The target is a DUF4913 domain-containing protein from Corynebacterium, possibly just one domain of it.

Target sequence: MEPMIHQSVSDFVKQTIATAIGDTVLEAVNAKLEDPDFSDEFEMIVGSEIEKLTTITTAPEPQFKSVVEFVDRFIRPMYATTRSGQDRVNWSRKWYTHPEAVTRLNALWRTYEHLRSRDEDGFLEEFLRVHADYHMRQIMSEDGVFAQCSARDTASVPLPAEPAHSPTPTQ

Starting minibinder sequence: SEEELREEAIKRAAKILYSYLDVDEIIEIVGEKSFDVILEEYGGELSKEEIKEEVEKYLKDNEEEVMRVIDDRLVEILRNR

The two are predicted to dock like this:
């Protein structure tokens, strides 16, 4: 009897079908695209789908719902230290009271969500190297906003200024 | 990026174009062509109906490969414009 023939026929049948499918699908596609009534409709439909893509690229639901959650669940673990002394880390337990830090961390959170939405599998290298490391070095540097905040949180002090406005006329 | 949006647009166009094809006609044509080749090589072991069932299964199981044929054709058309 022919058990080997049945298995060989199955492989040959599948190969034959695969070849014929590719050719037949391509011929059907070409016939449709050569039909001017179909081509006009197809261009309209494709244009509508492209418009939806530009509208739908509005970000998907964020992984972190706020900058606070982003800092607590991503930034703080990512930039964790193995050092034992807390006063050796230029970081504020009340980071959210420092305008520069809030601004930079909020920008990082929004950049994180934007890059993740574009390439969920590959975004982290770019995010860490290009964006996160830069801003974290700025705020955690020895001359940065958190330089004297580890043992006792010290408030940010605005640069000095004199009023820049003209006197308002009185009637 | 612009390239990522273009690639996604082409994939959507391919899917739309496939939805306008007469799949039953494709199964019939592929089945007839495949039957003639198989009959000549192995005789009448499989009927036309059995081969058409395998064609339908192949289309269902290998949709991504079929979409790639359409995708490649659309890319080729866009290059010539």
């Amino acid at each position: 009897m022919e058990p080997m023939i049945h298995q060989s026929v199955s492989d040959f049948v599948k190969q034959t079908i695969a070849t014929a499918i590719g050719d037949t699908v391509l011929e059907a596609v070409n016939a449709k695209l050569e039909d001017p009534d179909f081509s006009d409709e197809f261009e309209m439909i494709v244009g509508s789908e492209i418009e939806k893509l530009t509208t739908i690229t509005t970000a998907p639901e964020p992984q972190f719902k706020s900058v606070v959650e982003f800092v607590d669940r991503f930034i703080r673990p990512m930039y964790a230290t193995t050092r034992s002394g807390q006063d050796r880390v230029n970081w504020s337990r009340k980071w959210y009271t420092h305008p520069e830090a809030v601004t930079r961390l909020n920008a990082l959170w929004r950049t994180y969500e934007h890059l993740r939405s574009r390439d969920e599998d590959g975004f982290l290298e770019e995010f860490l190297r290009v964006h996160a490391d830069y801003h974290m070095r700025q705020i955690m540097s020895e001359d940065g906003v958190f330089a004297q905040c580890s043992a006792r949180d010290t408030a940010s002090v605005p640069l000095p200024a004199e009023p820049a406005h003209s006197p308002t006329p009185t009637q | 990026s612009e390239e990522e949006l273009r690639e996604e647009a082409i994939k959507r166009a391919a899917k739309i174009l496939y939805s306008y094809l007469d799949v039953d006609e494709i199964i019939e044509i592929v089945g007839e062509k495949s039957f003639d080749v198989i009959l000549e090589e192995y005789g009448g072991e499989l009927s036309k109906e059995e081969i058409k069932e395998e064609v339908e299964k192949y289309l269902k199981d290998n949709e991504e490969e079929v979409m790639r044929v359409i995708d490649d054709r659309l890319v080729e058309i866009l290059r010539n414009r």

Every structure and every effect on binding described here comes from computation, not experiment.

## Mutant 1: Leu21

The binder's Leu21 sits in a loop, against the target's Ala28 and Val29. With alanine in its place, is the mutant predicted to bind more tightly than the starting design?

Result: No, predicted binding is essentially unchanged. Ala21 makes no lasting contact, and the binder shifts, gaining touches such as its Tyr58 on the target's Lys14 while losing others. That trade may offset the missing leucine. The starting sequence remains the working design.

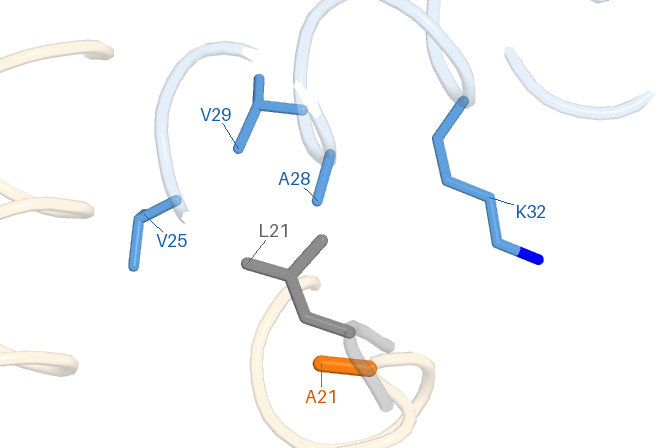
Alanine in place of Leu21 near the target's Ala28 and Val29, with the old side chain gray, the new one orange and target residues blue. Dashes in these pictures mark polar contacts in a single prediction; the description keeps to bonds found in a majority of the models.

## Mutant 2: Glu8 and Leu17

In the binder's first helix, Glu8 touches the target's Leu53, and Leu17 nestles among its Val29, Leu33, Phe38 and Phe42. Should we expect valine in place of Glu8, plus glutamine in place of Leu17, to leave binding intact or change it?

Result: Change it, for the worse, the prediction says. Val8 still meets Leu53, but Gln17 keeps only the two phenylalanines, and the binder moves. A polar amide in a greasy pocket is the likely culprit, though neither replacement is tested alone. Both are dropped.

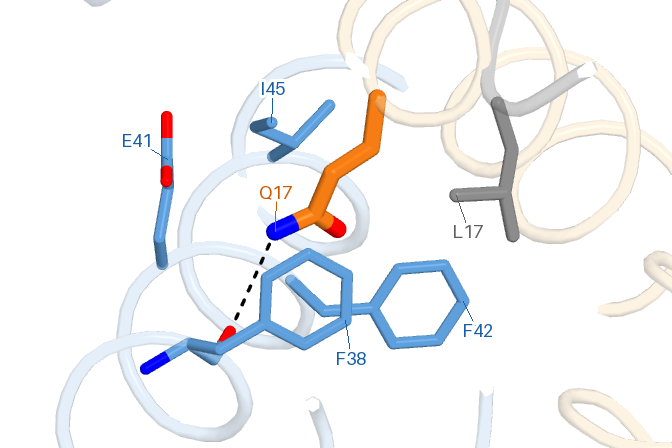
Glutamine in place of Leu17 near the target's Phe38 and Phe42, with the old binder overlaid on the new pose.

## Mutant 3: Glu41

Glu41, in the binder's second helix, lies against the target's Phe12. With glutamine there, does the modelled binder hold on as well as before?

Result: Yes, just as well in the model. Gln41 also leans on Phe12, suggesting that this contact needs the side chain's length more than its charge. The working design keeps glutamate.

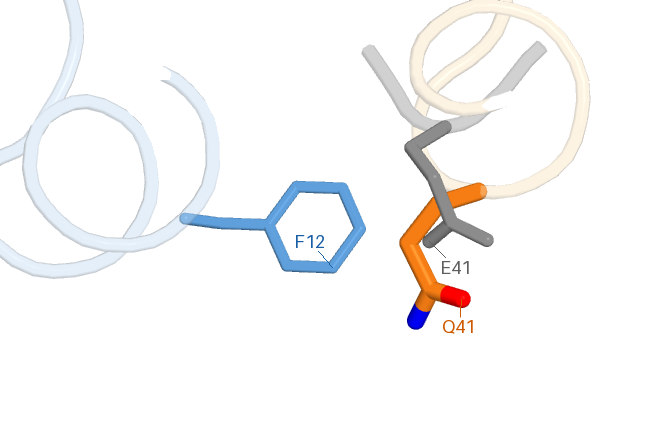
Glutamine in place of Glu41 beside the target's Phe12.

## Mutant 4: Tyr20

The binder's Tyr20, in the first helix, touches the target's Phe38 and Ile45 and hydrogen-bonds to its Glu41. What is the predicted consequence of histidine in its place?

Result: Probably no change in engagement. The smaller ring keeps only Phe38, so the hydrogen bond and the Ile45 contact seem dispensable. Tyrosine stays.

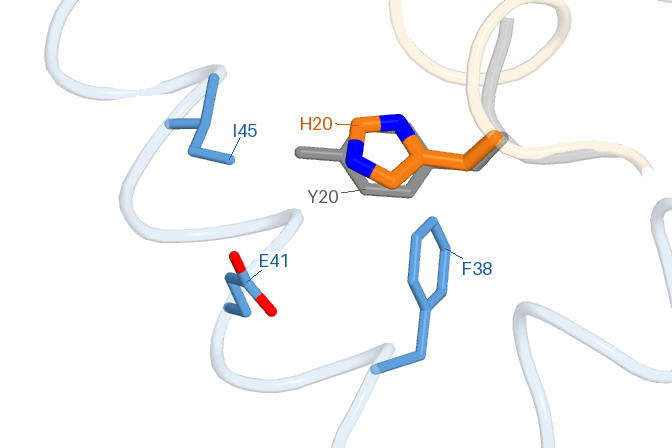
Histidine in place of Tyr20, with the target's Phe38, Glu41 and Ile45.

## Mutant 5: Ile16 and Arg73

Ile16, in the binder's first helix, meets the target's Phe42, Ile45 and Glu49. Arg73, in the fourth, touches the target's Leu26 and hydrogen-bonds to its Asn30. Would glutamine in place of Ile16 and histidine in place of Arg73 hurt the predicted grip?

Result: No, binding is expected to hold steady. Gln16 keeps Ile45 and hydrogen-bonds to Glu49, while His73 settles on Gly22 and Val25. The binder shifts, and its Arg12 loses a salt bridge to Glu49. Gains and losses may cancel, and neither replacement is kept.

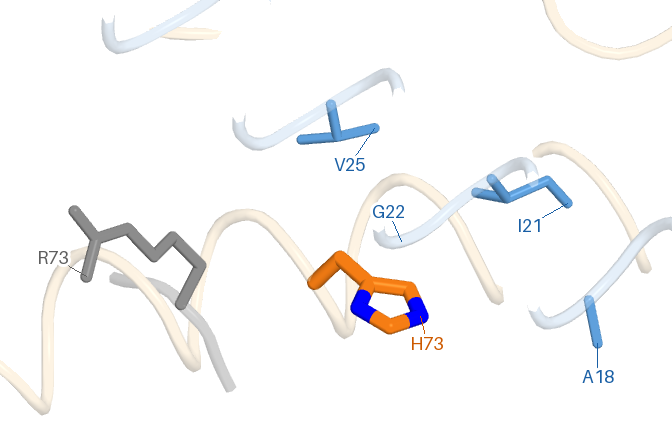
Histidine in place of Arg73 near the target's Gly22 and Val25, with the old binder overlaid on the new pose.

## Mutant 6: Glu56

Glu56, in the binder's third helix, has no steady contact with the target. Is a mutant with asparagine there predicted to bind more tightly than the working design?

Result: Yes, it is predicted to bind more tightly. Asn56 makes no steady contact either, and the binder's Leu21 loses the target's Val29, so contacts do not explain the gain. Removing a negative charge might help against this acidic target, but that is a guess. This mutant becomes the working design.

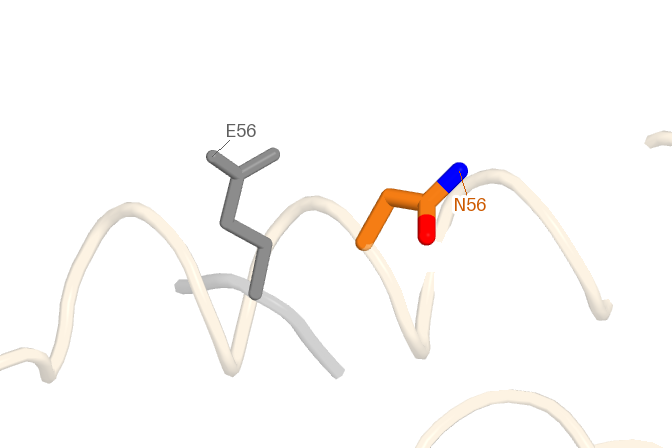
Asparagine in place of Glu56, with the old binder overlaid on the new pose and no target residue close enough to draw.

## Mutant 7: Tyr18 and Val69

Tyr18, in the binder's first helix, makes no lasting target contact, while Val69, in the fourth, now touches the target's Ile21. Should we expect lysine in place of Tyr18 and leucine in place of Val69 to preserve binding or alter it?

Result: Alter it, for the better, by the computation. Leu69 reaches the target's Ala18 as well as Ile21, while Lys18 makes no steady contact. A larger hydrophobic side chain may fill the space better, or the added positive charge may help; the two cannot be separated. Both join Asn56 in the working design.

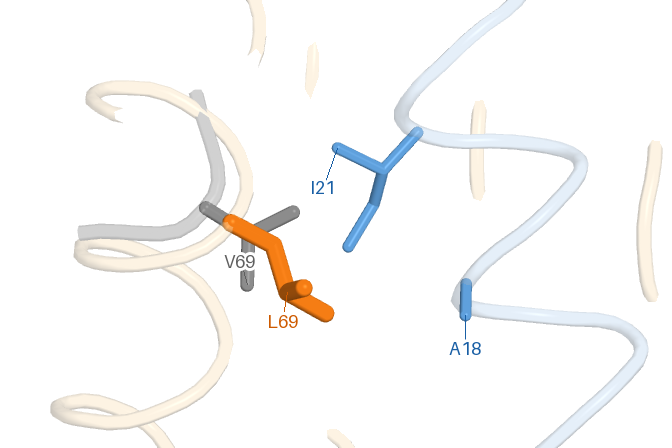
Leucine in place of Val69 beside the target's Ala18 and Ile21.

## Mutant 8: Val37 and Leu69

The binder's Val37, in the second helix, rests on the target's Phe12 and Thr16, and Leu69 on its Ala18 and Ile21. With alanine in place of Val37 and isoleucine in place of Leu69, is the predicted hold as good as before?

Result: Yes, it is predicted to be just as good. Ala37 only grazes its neighbors, and Ile69 keeps Ile21 alone. Reaching Ala18 therefore seems insufficient to explain the previous gain. Neither replacement is adopted.

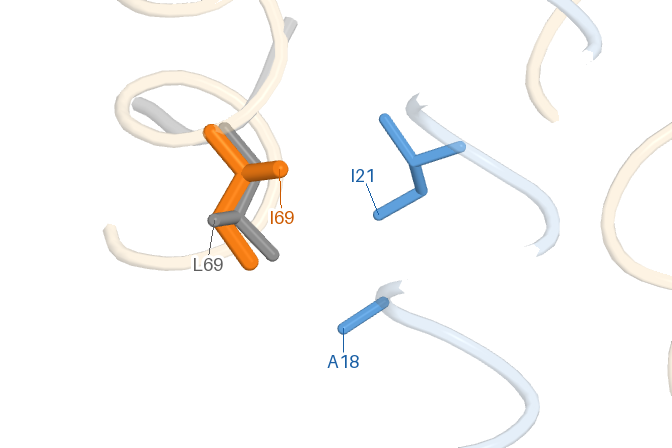
Isoleucine in place of Leu69, with the target's Ala18 and Ile21.

## Mutant 9: Leu21

The binder's loop residue Leu21 now touches only the target's Ala28. What do we predict for engagement with methionine in its place?

Result: Probably no change. Met21 adds Val29, and the binder's Tyr20 gains a backbone hydrogen bond with the target's Lys32. Since neither alanine nor methionine shifts the outcome, this position appears forgiving. Leucine stays.

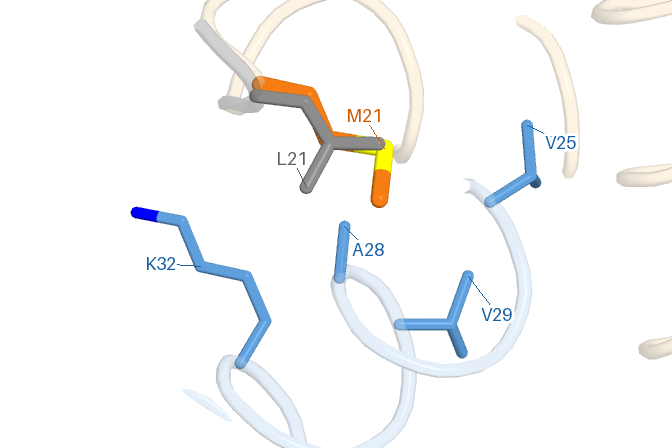
Methionine in place of Leu21 near the target's Ala28, Val29 and Lys32.

## Mutant 10: Leu69

Would methionine in place of the binder's Leu69, which lies on the target's Ala18 and Ile21, loosen the modelled grip?

Result: No, predicted binding holds steady. Met69 covers the same two residues, so the site seems to accept hydrophobic side chains of about this size in several shapes. The working design is unchanged.

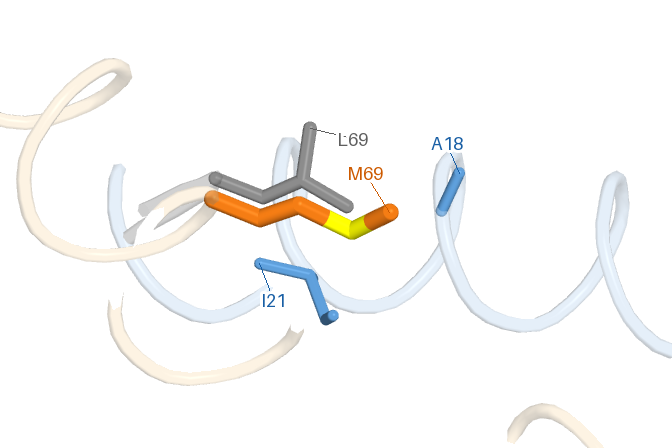
Methionine in place of Leu69 against the target's Ala18 and Ile21.

## Mutant 11: Val37 and Glu54

The binder's Val37 contacts the target's Phe12 and Thr16, and Glu54, in the third helix, contacts its Val13. Do alanine in place of Val37 and isoleucine in place of Glu54 tighten predicted binding?

Result: No, it is computed to be about the same. Ala37 again scarcely reaches the target, while Ile54 takes over the Val13 contact. Glutamate's carbon stem may already serve well enough there. Both are set aside.

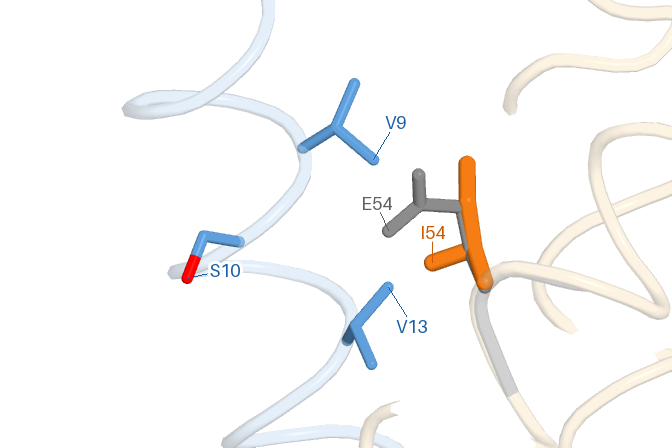
Isoleucine in place of Glu54 near the target's Val9, Ser10 and Val13.

## Mutant 12: Tyr58

Tyr58, in the binder's third helix, lies across the target's Lys14 and Ile17. Should we expect phenylalanine in its place to change binding or leave it intact?

Result: Leave it intact, according to the prediction. Phe58 keeps both contacts, suggesting that the ring does the packing and the hydroxyl adds little. Tyrosine is retained.

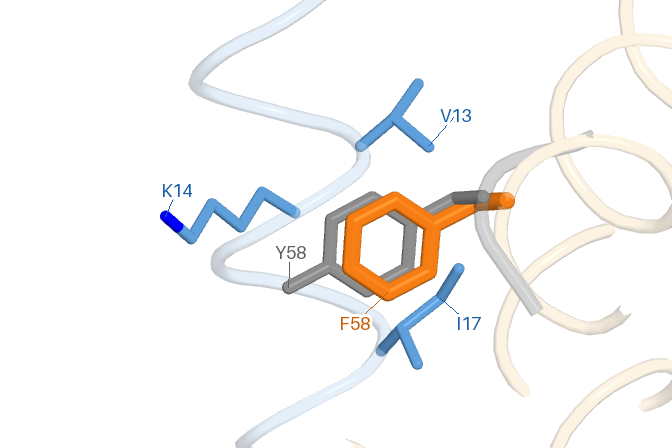
Phenylalanine in place of Tyr58 beside the target's Val13, Lys14 and Ile17.

## Mutant 13: Val30 and Tyr58

Val30, in the binder's second helix, meets the target's Ala20, Ile21 and Thr24, while Tyr58 meets its Lys14 and Ile17. With isoleucine in place of Val30 and phenylalanine in place of Tyr58, does the modelled binder hold on equally well?

Result: Yes, about equally well in the model. Ile30 has the same partners, and Phe58 adds Val13. Elsewhere contacts come and go, with the binder's Leu69 leaving the target's Ala18. Valine may already fill its site adequately. Neither replacement goes forward.

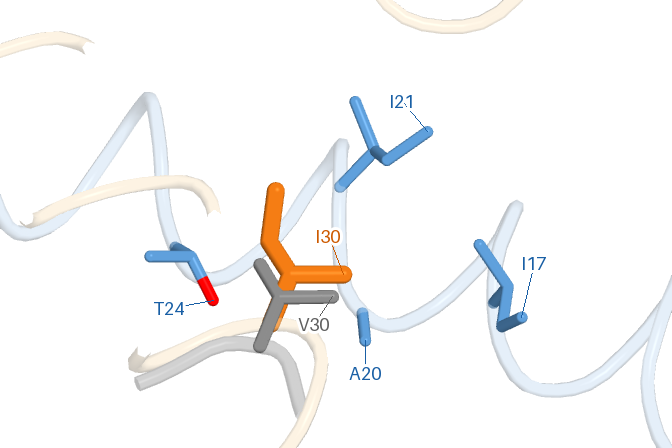
Isoleucine in place of Val30 among the target's Ile17, Ala20, Ile21 and Thr24.

## Mutant 14: Val66 and Arg73

In the binder's fourth helix, Val66 touches the target's Ile21, and Arg73 now lies on its Gly22 and Val25, hydrogen-bonding to the glycine's backbone. What is the predicted effect of isoleucine in place of Val66 and glutamine in place of Arg73?

Result: Probably unchanged engagement. All those contacts survive, including the hydrogen bond, which an amide can also donate. Arginine's charge appears unnecessary here. The working design stands.

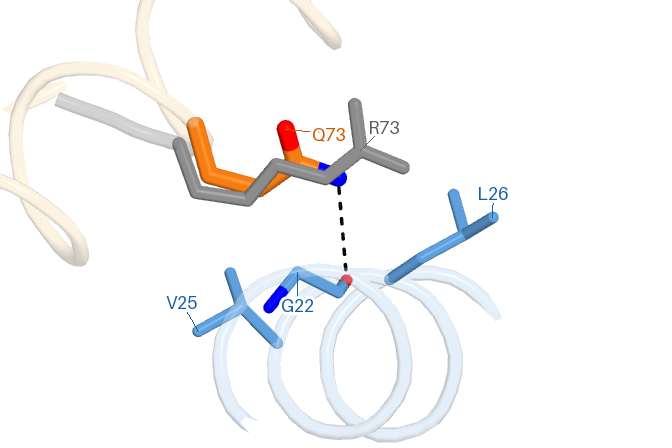
Glutamine in place of Arg73 near the target's Gly22, Val25 and Leu26.

## Mutant 15: Leu5 and Glu8

Early in the binder's first helix, Leu5 and Glu8 both touch the target's Leu53. Would arginine in place of Leu5 and lysine in place of Glu8 weaken the predicted grip?

Result: No, the computed grip holds. Arg5 only brushes the target's Thr57, and Lys8 hardly reaches Leu53. This end of the interface seems tolerant, strengthening the suspicion that Gln17 caused the loss in mutant 2. Neither replacement is kept.

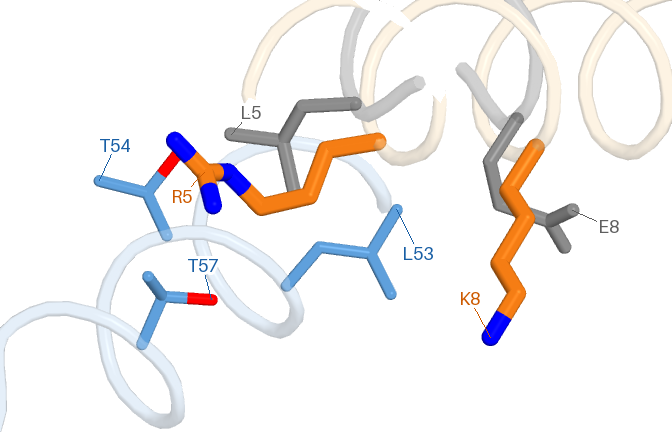
Arginine in place of Leu5 and lysine in place of Glu8 near the target's Leu53, Thr54 and Thr57.

## Mutant 16: Ile26 and Ile29

In the binder's second helix, Ile26 touches the target's Thr24 and Ala28, and Ile29 touches Thr24. Are leucine in place of Ile26 and valine in place of Ile29 predicted to tighten binding?

Result: No, predicted binding stays much the same. Both keep Thr24, Leu26 loses Ala28, and the binder's Tyr20 picks up a backbone hydrogen bond with the target's Lys32. Exact side-chain shape seems to matter little here, and both isoleucines stay.

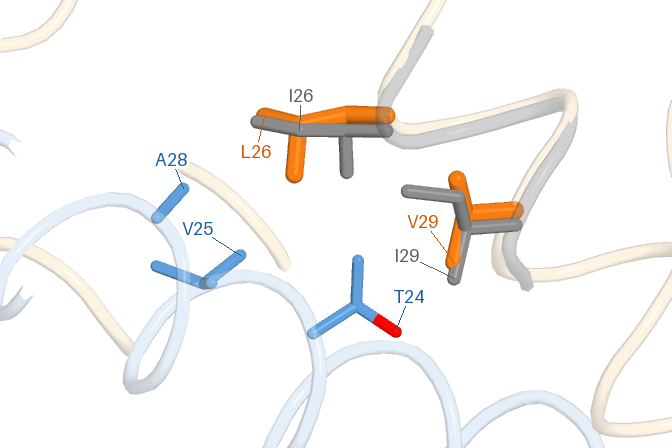
Leucine in place of Ile26 and valine in place of Ile29 near the target's Thr24, Val25 and Ala28.

## What the predictions favor

The best design is mutant 7, carrying Lys18, Asn56 and Leu69. It is predicted to bind far better than the start, with a confidently modelled interface.

Final sequence: SEEELREEAIKRAAKILKSYLDVDEIIEIVGEKSFDVILEEYGGELSKEEIKEEVNKYLKDNEEEVMRLIDDRLVEILRNR

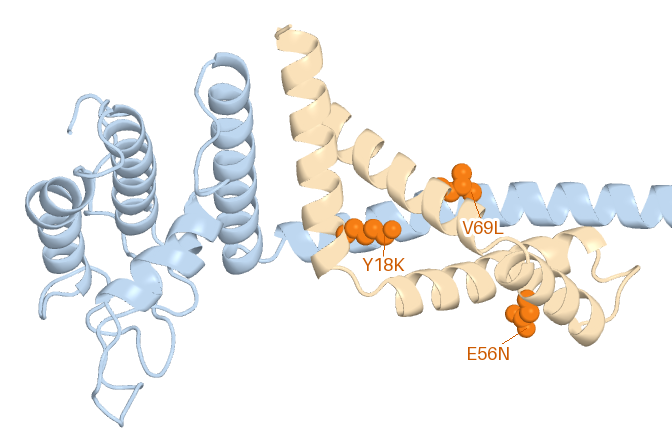
The final complex, with the target pale blue, the binder pale orange and side chains that differ from the start as orange spheres.

The predictions favor broad hydrophobic coverage of the target's helices. The binder's Ala9, Ala13, Ile16 and Leu17 cover the target's Ile50, Val46, Phe42 and Phe38. The binder's Ile38 and Tyr42 meet the target's Phe12, an aromatic ring at binder position 58 lies on the target's Ile17, and the binder's Val30, Val66 and Leu69 surround the target's Ile21. The binder's Ile70, Leu74 and Ile77 cover the target's Val25. Salt bridges join the binder's Arg12 and Lys33 to the target's Glu49 and Glu27, though neither binder residue is ever replaced.

On the binder, the predictions favor asparagine over glutamate at 56, and lysine at 18 together with leucine at 69, where methionine does as well. Positions 5, 8, 20, 21, 37, 41 and 73 appear tolerant, and extra contacts alone do not reliably improve predicted binding. The main thing to avoid is probably a polar side chain at binder position 17, facing the target's greasy pocket around Phe38 and Phe42.